# A minibinder against the ribosomal silencing factor RsfS

Target, RsfS from Actinomycetota: MNARGARALDAREHALLAAEAASDKKAVDLIAMNVADQLVVTDYFVIATGTSDRHVATIAEAVERRMRDAGVHCIGREGEREARWILLDFGDVVMHVFQPAEREFYRLDKLWNDAERLALPEEIASPETAGAGAGAPDGE

Starting design, 68 residues: SEKEQQRLAKQLEEILQELVDKSDDMTIDEFYEELKKKVKAFRAKNPLLIIKIILAVAEAIEKFKAKQ

The site has three parts. Binder helix 2 follows the target's Ala36–Val41 loop. The start of helix 3 crosses strands bearing target Phe45, Glu78, Trp85, Leu87 and Asp89, and its later turns reach a patch running from target Tyr106 to Asp114. All structures and binding effects here are computed, not measured, and may be mistaken.

Each variant is built on and compared with the working design, the best so far. Substitutions always refer to the binder.

## Helix 2 and the ends of helix 3

The variant p.Lys40Trp + p.Leu49Tyr + p.Ile51Tyr + p.Lys65Glu is a much poorer predicted binder. Its pose changes: Tyr49 loses target Glu78, and the backbone hydrogen bond from position 51 moves from target Glu78 to Asp89. Trp40 adds target Gln38, but Glu65 gives up lysine's bonds to target Asn113 and Asp114, plausibly because like charges repel.

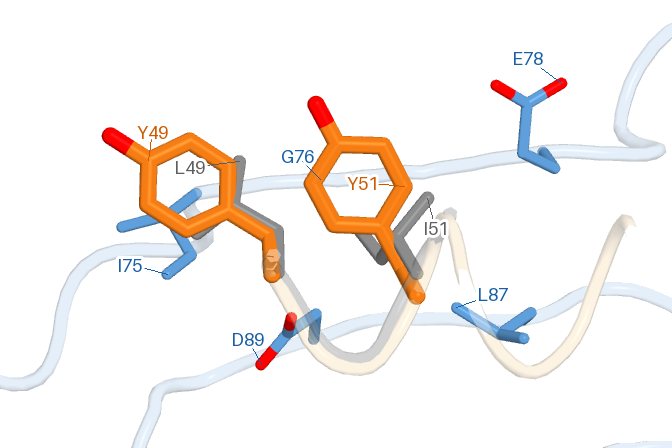
Substitutions p.Ile51Tyr + p.Leu49Tyr near target Glu78, Leu87 and Asp89, with the old binder laid onto the new pose, old side chains gray, new ones orange and target residues blue. In every panel, a dashed line is a polar contact in that particular model; the description keeps to bonds found in a majority of the models.

With p.Tyr32Leu + p.Lys36Asn + p.Leu49Ile + p.Ala58Gly, the design is a poorer predicted binder. Leu32 has no hydroxyl to bond with target Asp114. The shorter Asn36 bonds to the backbone of target Val40 instead of Ala36 and loses Asp37 and Gln38. Gly58 only grazes target Leu111 and Trp112. The starting design stays.

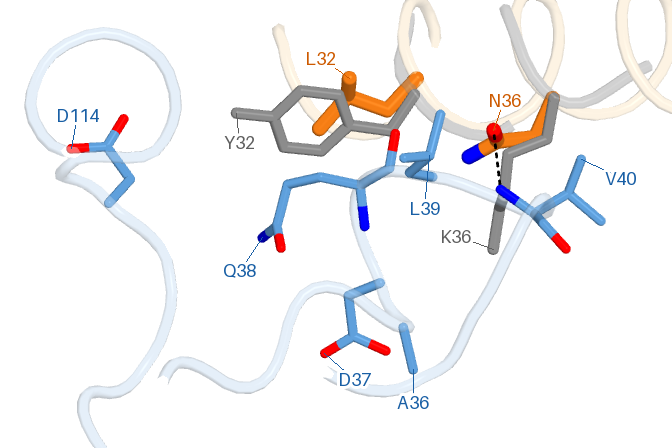
Substitutions p.Lys36Asn + p.Tyr32Leu beside target Ala36–Val40 and Asp114.

## Helix 3 along target Leu111–Asp114

The pair p.Ala58His + p.Glu62Val makes a much poorer predicted binder. No reliable pose emerges. Ala58 lay against target Leu111 and Trp112, where a histidine ring may not fit, although Val62 could also contribute.

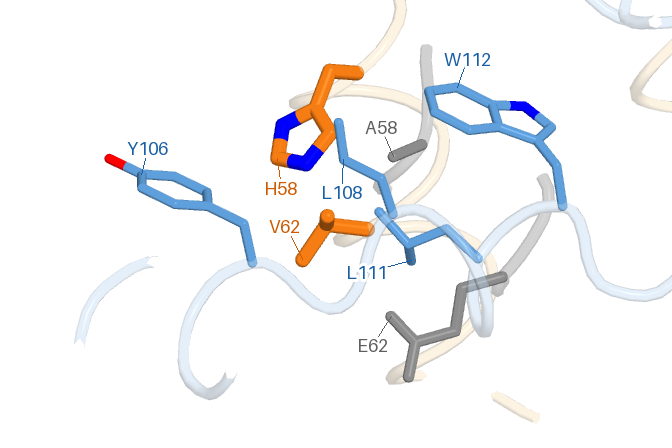
Substitutions p.Ala58His + p.Glu62Val with target Tyr106, Leu108, Leu111 and Trp112.

Combining p.Glu62Ile + p.Lys65Leu also gives a much poorer predicted binder. Its placement is uncertain, but leucine cannot reproduce Lys65's hydrogen bond to target Asn113 or its salt bridge to Asp114.

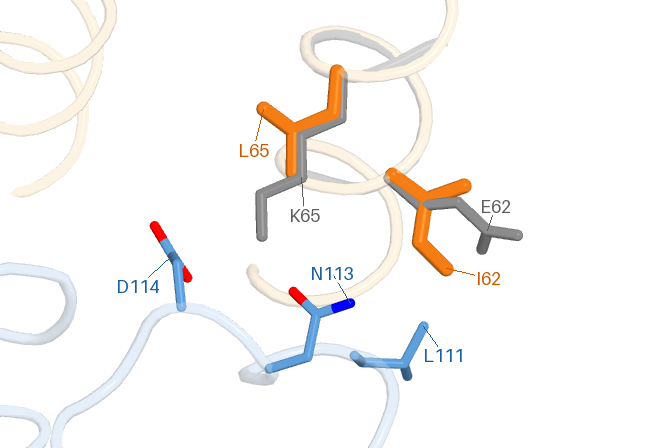
Substitutions p.Lys65Leu + p.Glu62Ile, laid onto the earlier pose, near target Leu111, Asn113 and Asp114.

The variant p.Lys36Thr + p.Ile54Trp + p.Val57Leu + p.Ala58Met is a much poorer predicted binder. In an altered pose, Trp54 spreads across the target strands and Met58 reaches target Trp85 and Tyr106. Meanwhile, Thr36 loses the bond to target Ala36 and Leu57 leaves target Leu39. Wider hydrophobic contact seems not to repay the disturbance.

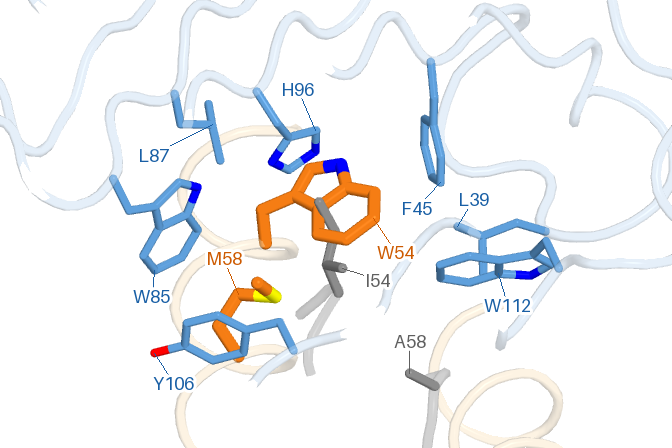
Substitutions p.Ile54Trp + p.Ala58Met among target Phe45, Trp85, Leu87, Tyr106 and Trp112.

## The strands around target Glu78

Introducing p.Leu49His + p.Ile50Leu yields a better predicted binder. His49, in the loop before helix 3, still rests against target Glu78. Leu50 keeps the backbone bond to Glu78 and contact with target Leu87 and Asp89, and adds target Val41. Leucine's branch lies farther from the backbone, which may provide that reach, though neither substitution is tested alone. Both enter the working design.

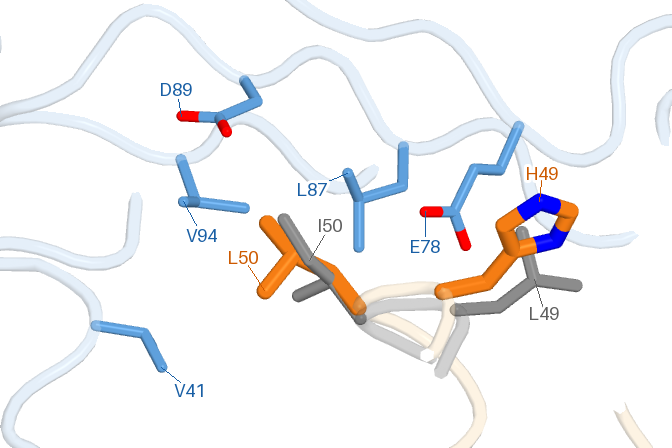
Substitutions p.Ile50Leu + p.Leu49His with target Val41, Glu78, Leu87 and Asp89.

Adding p.Ile51Leu + p.Ala58Leu produces a much poorer predicted binder. Leu51 keeps its neighbours but loses the backbone bond to target Glu78, and Leu58 trades target Trp112 for Leu108 and Leu111. Binder Val57 also loses Trp112, and Lys65 its bond to target Asn113, suggesting that helix 3 is nudged out of place.

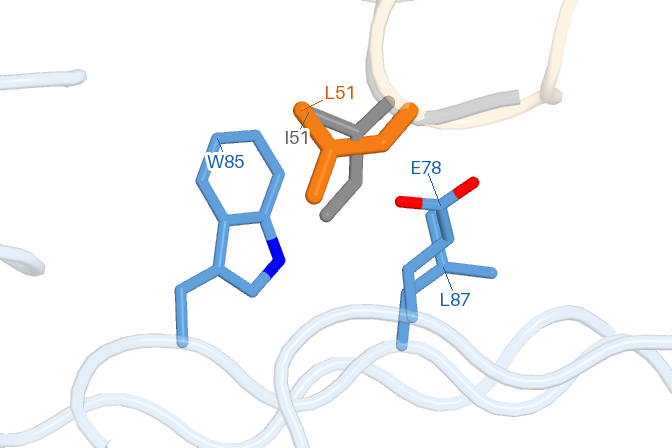
Substitution p.Ile51Leu against target Glu78, Trp85 and Leu87.

## The middle and end of helix 3

With p.Leu55Tyr + p.Lys65Arg, the result is a much poorer predicted binder. Leu55 lay against target Trp85 and Tyr106, whereas neither new residue holds a lasting contact. Binder Lys36 also loses its bond to target Ala36. Retaining positive charge at position 65 does not preserve the salt bridge in this combination.

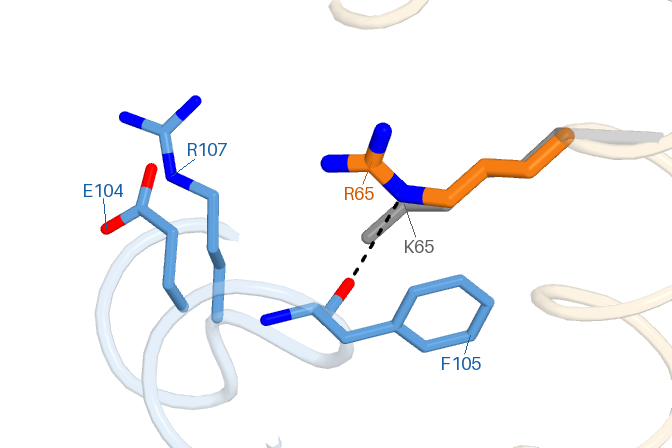
Substitution p.Lys65Arg near target Glu104, Phe105 and Arg107, with the old binder laid onto the new pose.

The set p.Leu35Ile + p.Arg43Lys + p.Ile61Met + p.Lys65Ile gives a much poorer predicted binder. It has no dependable pose. The sharpest chemical change removes Lys65's amine, which bonded to target Leu111, Asn113 and Asp114, but the residues touching target Val41 and Trp112 change too.

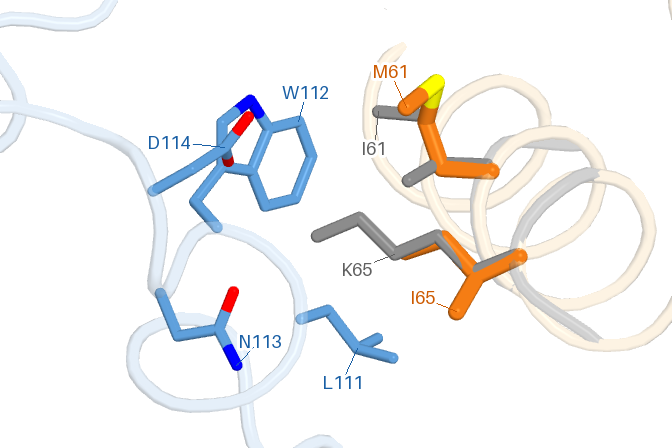
Substitutions p.Lys65Ile + p.Ile61Met, laid onto the earlier pose, beside target Leu111–Asp114.

The variant p.Ile28Lys + p.His49Ser + p.Ala58Gly + p.Glu62Gln is a better predicted binder. Glu62 merely touched target Leu111, while Gln62 also hydrogen-bonds to the backbone of target Lys110 and Leu111, and to Asn113. An amide can donate to backbone carbonyls where a carboxylate cannot, a plausible source of the gain. Lys28, Ser49 and Gly58 make only slight contact, and binder Lys65 now also rests against target Asp114. Gly58 appeared in a poorer variant earlier, so its own effect is unresolved. All four are carried forward.

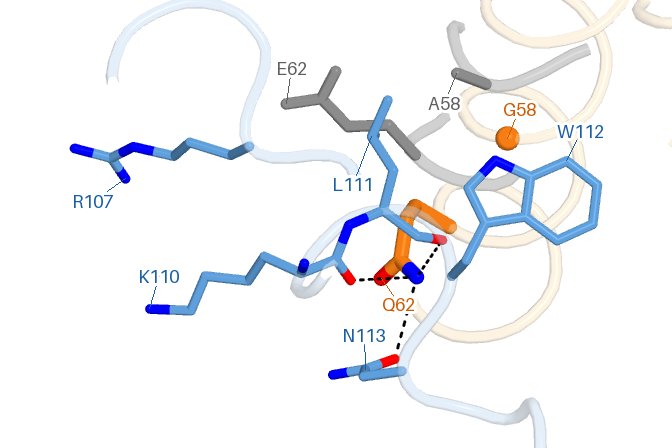
Substitutions p.Glu62Gln + p.Ala58Gly alongside target Lys110–Asn113.

Next, p.Leu55Phe + p.Ile61Val makes a much poorer predicted binder. Phe55 retains target Tyr106 but loses Trp85, and the shorter Val61 leaves target Gln38 and Trp112. Binder Gln62 loses its bonds to target Leu111 and Asn113, so the polar contacts may depend on the packing nearby.

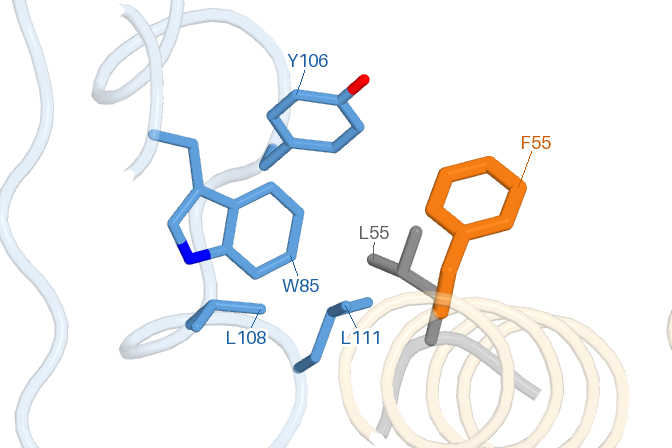
Substitution p.Leu55Phe with target Trp85, Tyr106, Leu108 and Leu111.

## The target's Ala36–Val41 loop and adjoining strands

The pair p.Lys36Trp + p.Leu50Asn is a much poorer predicted binder. Trp36 touches target Leu39 and Val41 but lacks the bond to Ala36. Polar Asn50 keeps its backbone bond while losing target Val41 and Asp89. Binder Tyr32, Val39 and Val57 also shed contacts with the target loop.

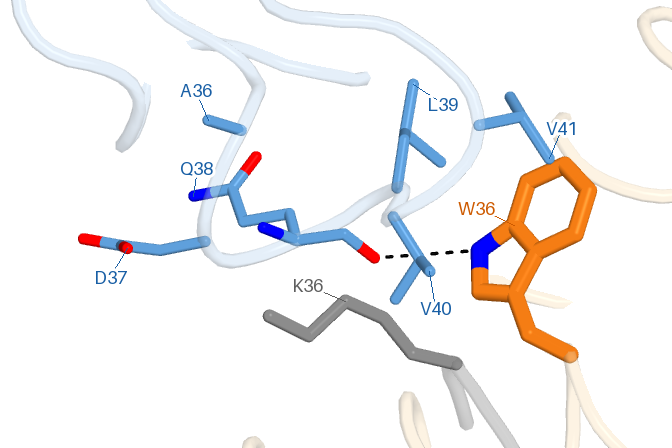
Substitution p.Lys36Trp along target Ala36–Val41.

A much poorer predicted binder also results from p.Lys36Ile + p.Arg43Val + p.Leu50Ile + p.Ile51Tyr. The shorter Ile36 and Val43 no longer engage the target loop. Positions 50 and 51 both lose their backbone bonds to target Glu78, although Tyr51 retains its neighbours.

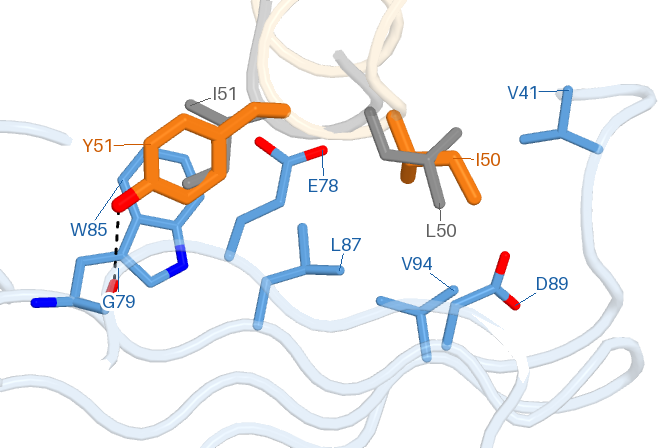
Substitutions p.Leu50Ile + p.Ile51Tyr near target Val41, Glu78, Trp85 and Leu87.

With p.Lys36Phe + p.Ser49Asn + p.Gly58Val + p.Ile61Ser, the design is a much poorer predicted binder. It cannot be placed reliably. Possible causes include the lost Lys36 hydrogen bond, added bulk at position 58 and the removal of Ile61 from target Trp112.

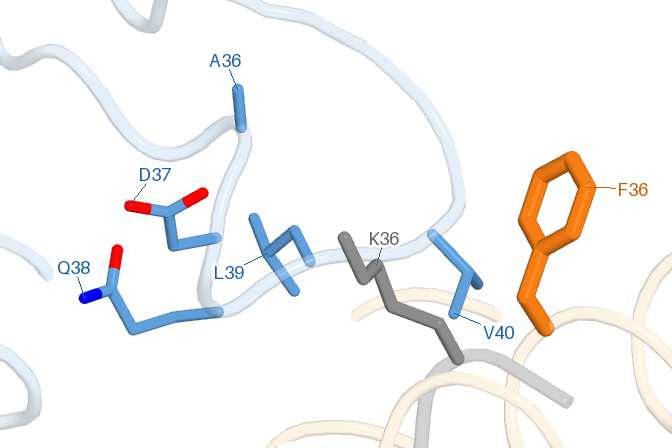
Substitution p.Lys36Phe beside target Ala36–Val40.

The variant p.Tyr32His + p.Leu55Ser is a much poorer predicted binder. His32 keeps target Gln38 but loses Asp37 and the bond to Asp114. Ser55 only brushes target Trp85 and loses Tyr106. Both side chains appear too short to span their former partners.

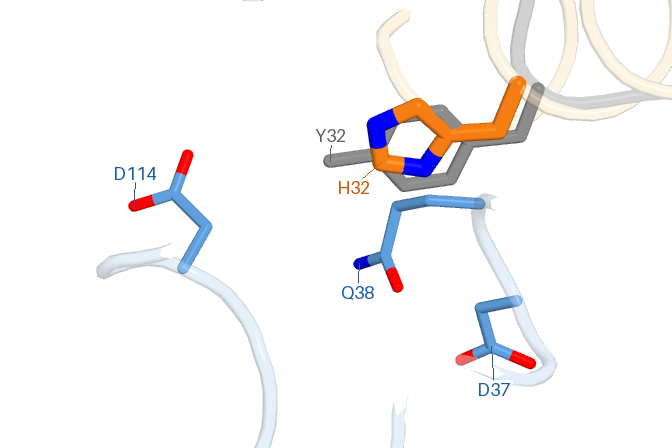
Substitution p.Tyr32His with target Asp37, Gln38 and Asp114.

Combining p.Ser49Asn + p.Leu50Ile + p.Ile54Met + p.Leu55Lys gives a poorer predicted binder. The pose shifts, with Met54 reaching widely across the target strands and Lys55 forming a salt bridge to target Glu78. These gains apparently do not offset the loss of position 50's backbone bond to Glu78 and of Leu55's contact with target Trp85 and Tyr106.

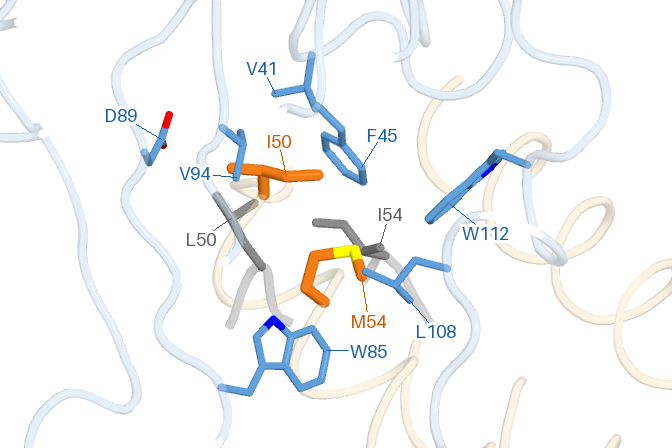
Substitutions p.Ile54Met + p.Leu50Ile among target Val41, Phe45, Trp85, Val94 and Trp112.

## What the target wants

The best design carries p.Ile28Lys + p.Leu49Ser + p.Ile50Leu + p.Ala58Gly + p.Glu62Gln. It is a much better predicted binder than the start, with a confidently modelled interface.

Final sequence: SEKEQQRLAKQLEEILQELVDKSDDMTKDEFYEELKKKVKAFRAKNPLSLIKIILAVGEAIQKFKAKQ

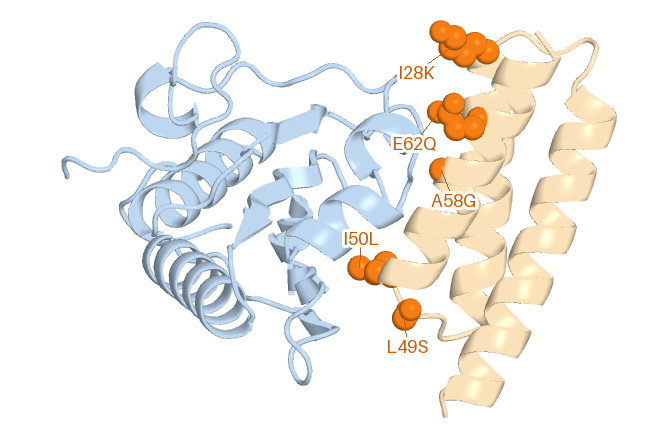
The whole final complex, with the target pale blue, the binder pale orange and side chains that differ from the start as orange spheres.

Every variant changes several residues, so preferences at single positions are inferences. Along the target loop, the predictions favor long side chains with polar tips: binder Lys36 bonding to target Ala36, and Tyr32 reaching across to target Asp114. Binder Val39, Lys40 and Arg43 cover target Val40 and Val41.

In the centre they favor medium aliphatic residues. Binder Leu50 and Ile51 cover target Leu87 while their backbone bonds to Glu78. Leu55 spans target Trp85 and Tyr106, and Ile54, Val57 and Ile61 surround target Trp112. At the far end they favor hydrogen-bond donors, with Gln62 facing the target's Lys110–Leu111 backbone and Lys65 meeting target Asn113 and Asp114.

The predictions argue against anything larger than alanine at binder position 58, aromatics at 51, 54 or 55, and replacing Lys36, Leu55 or Lys65. They also give little reason to pursue extra contacts that come with a shifted pose.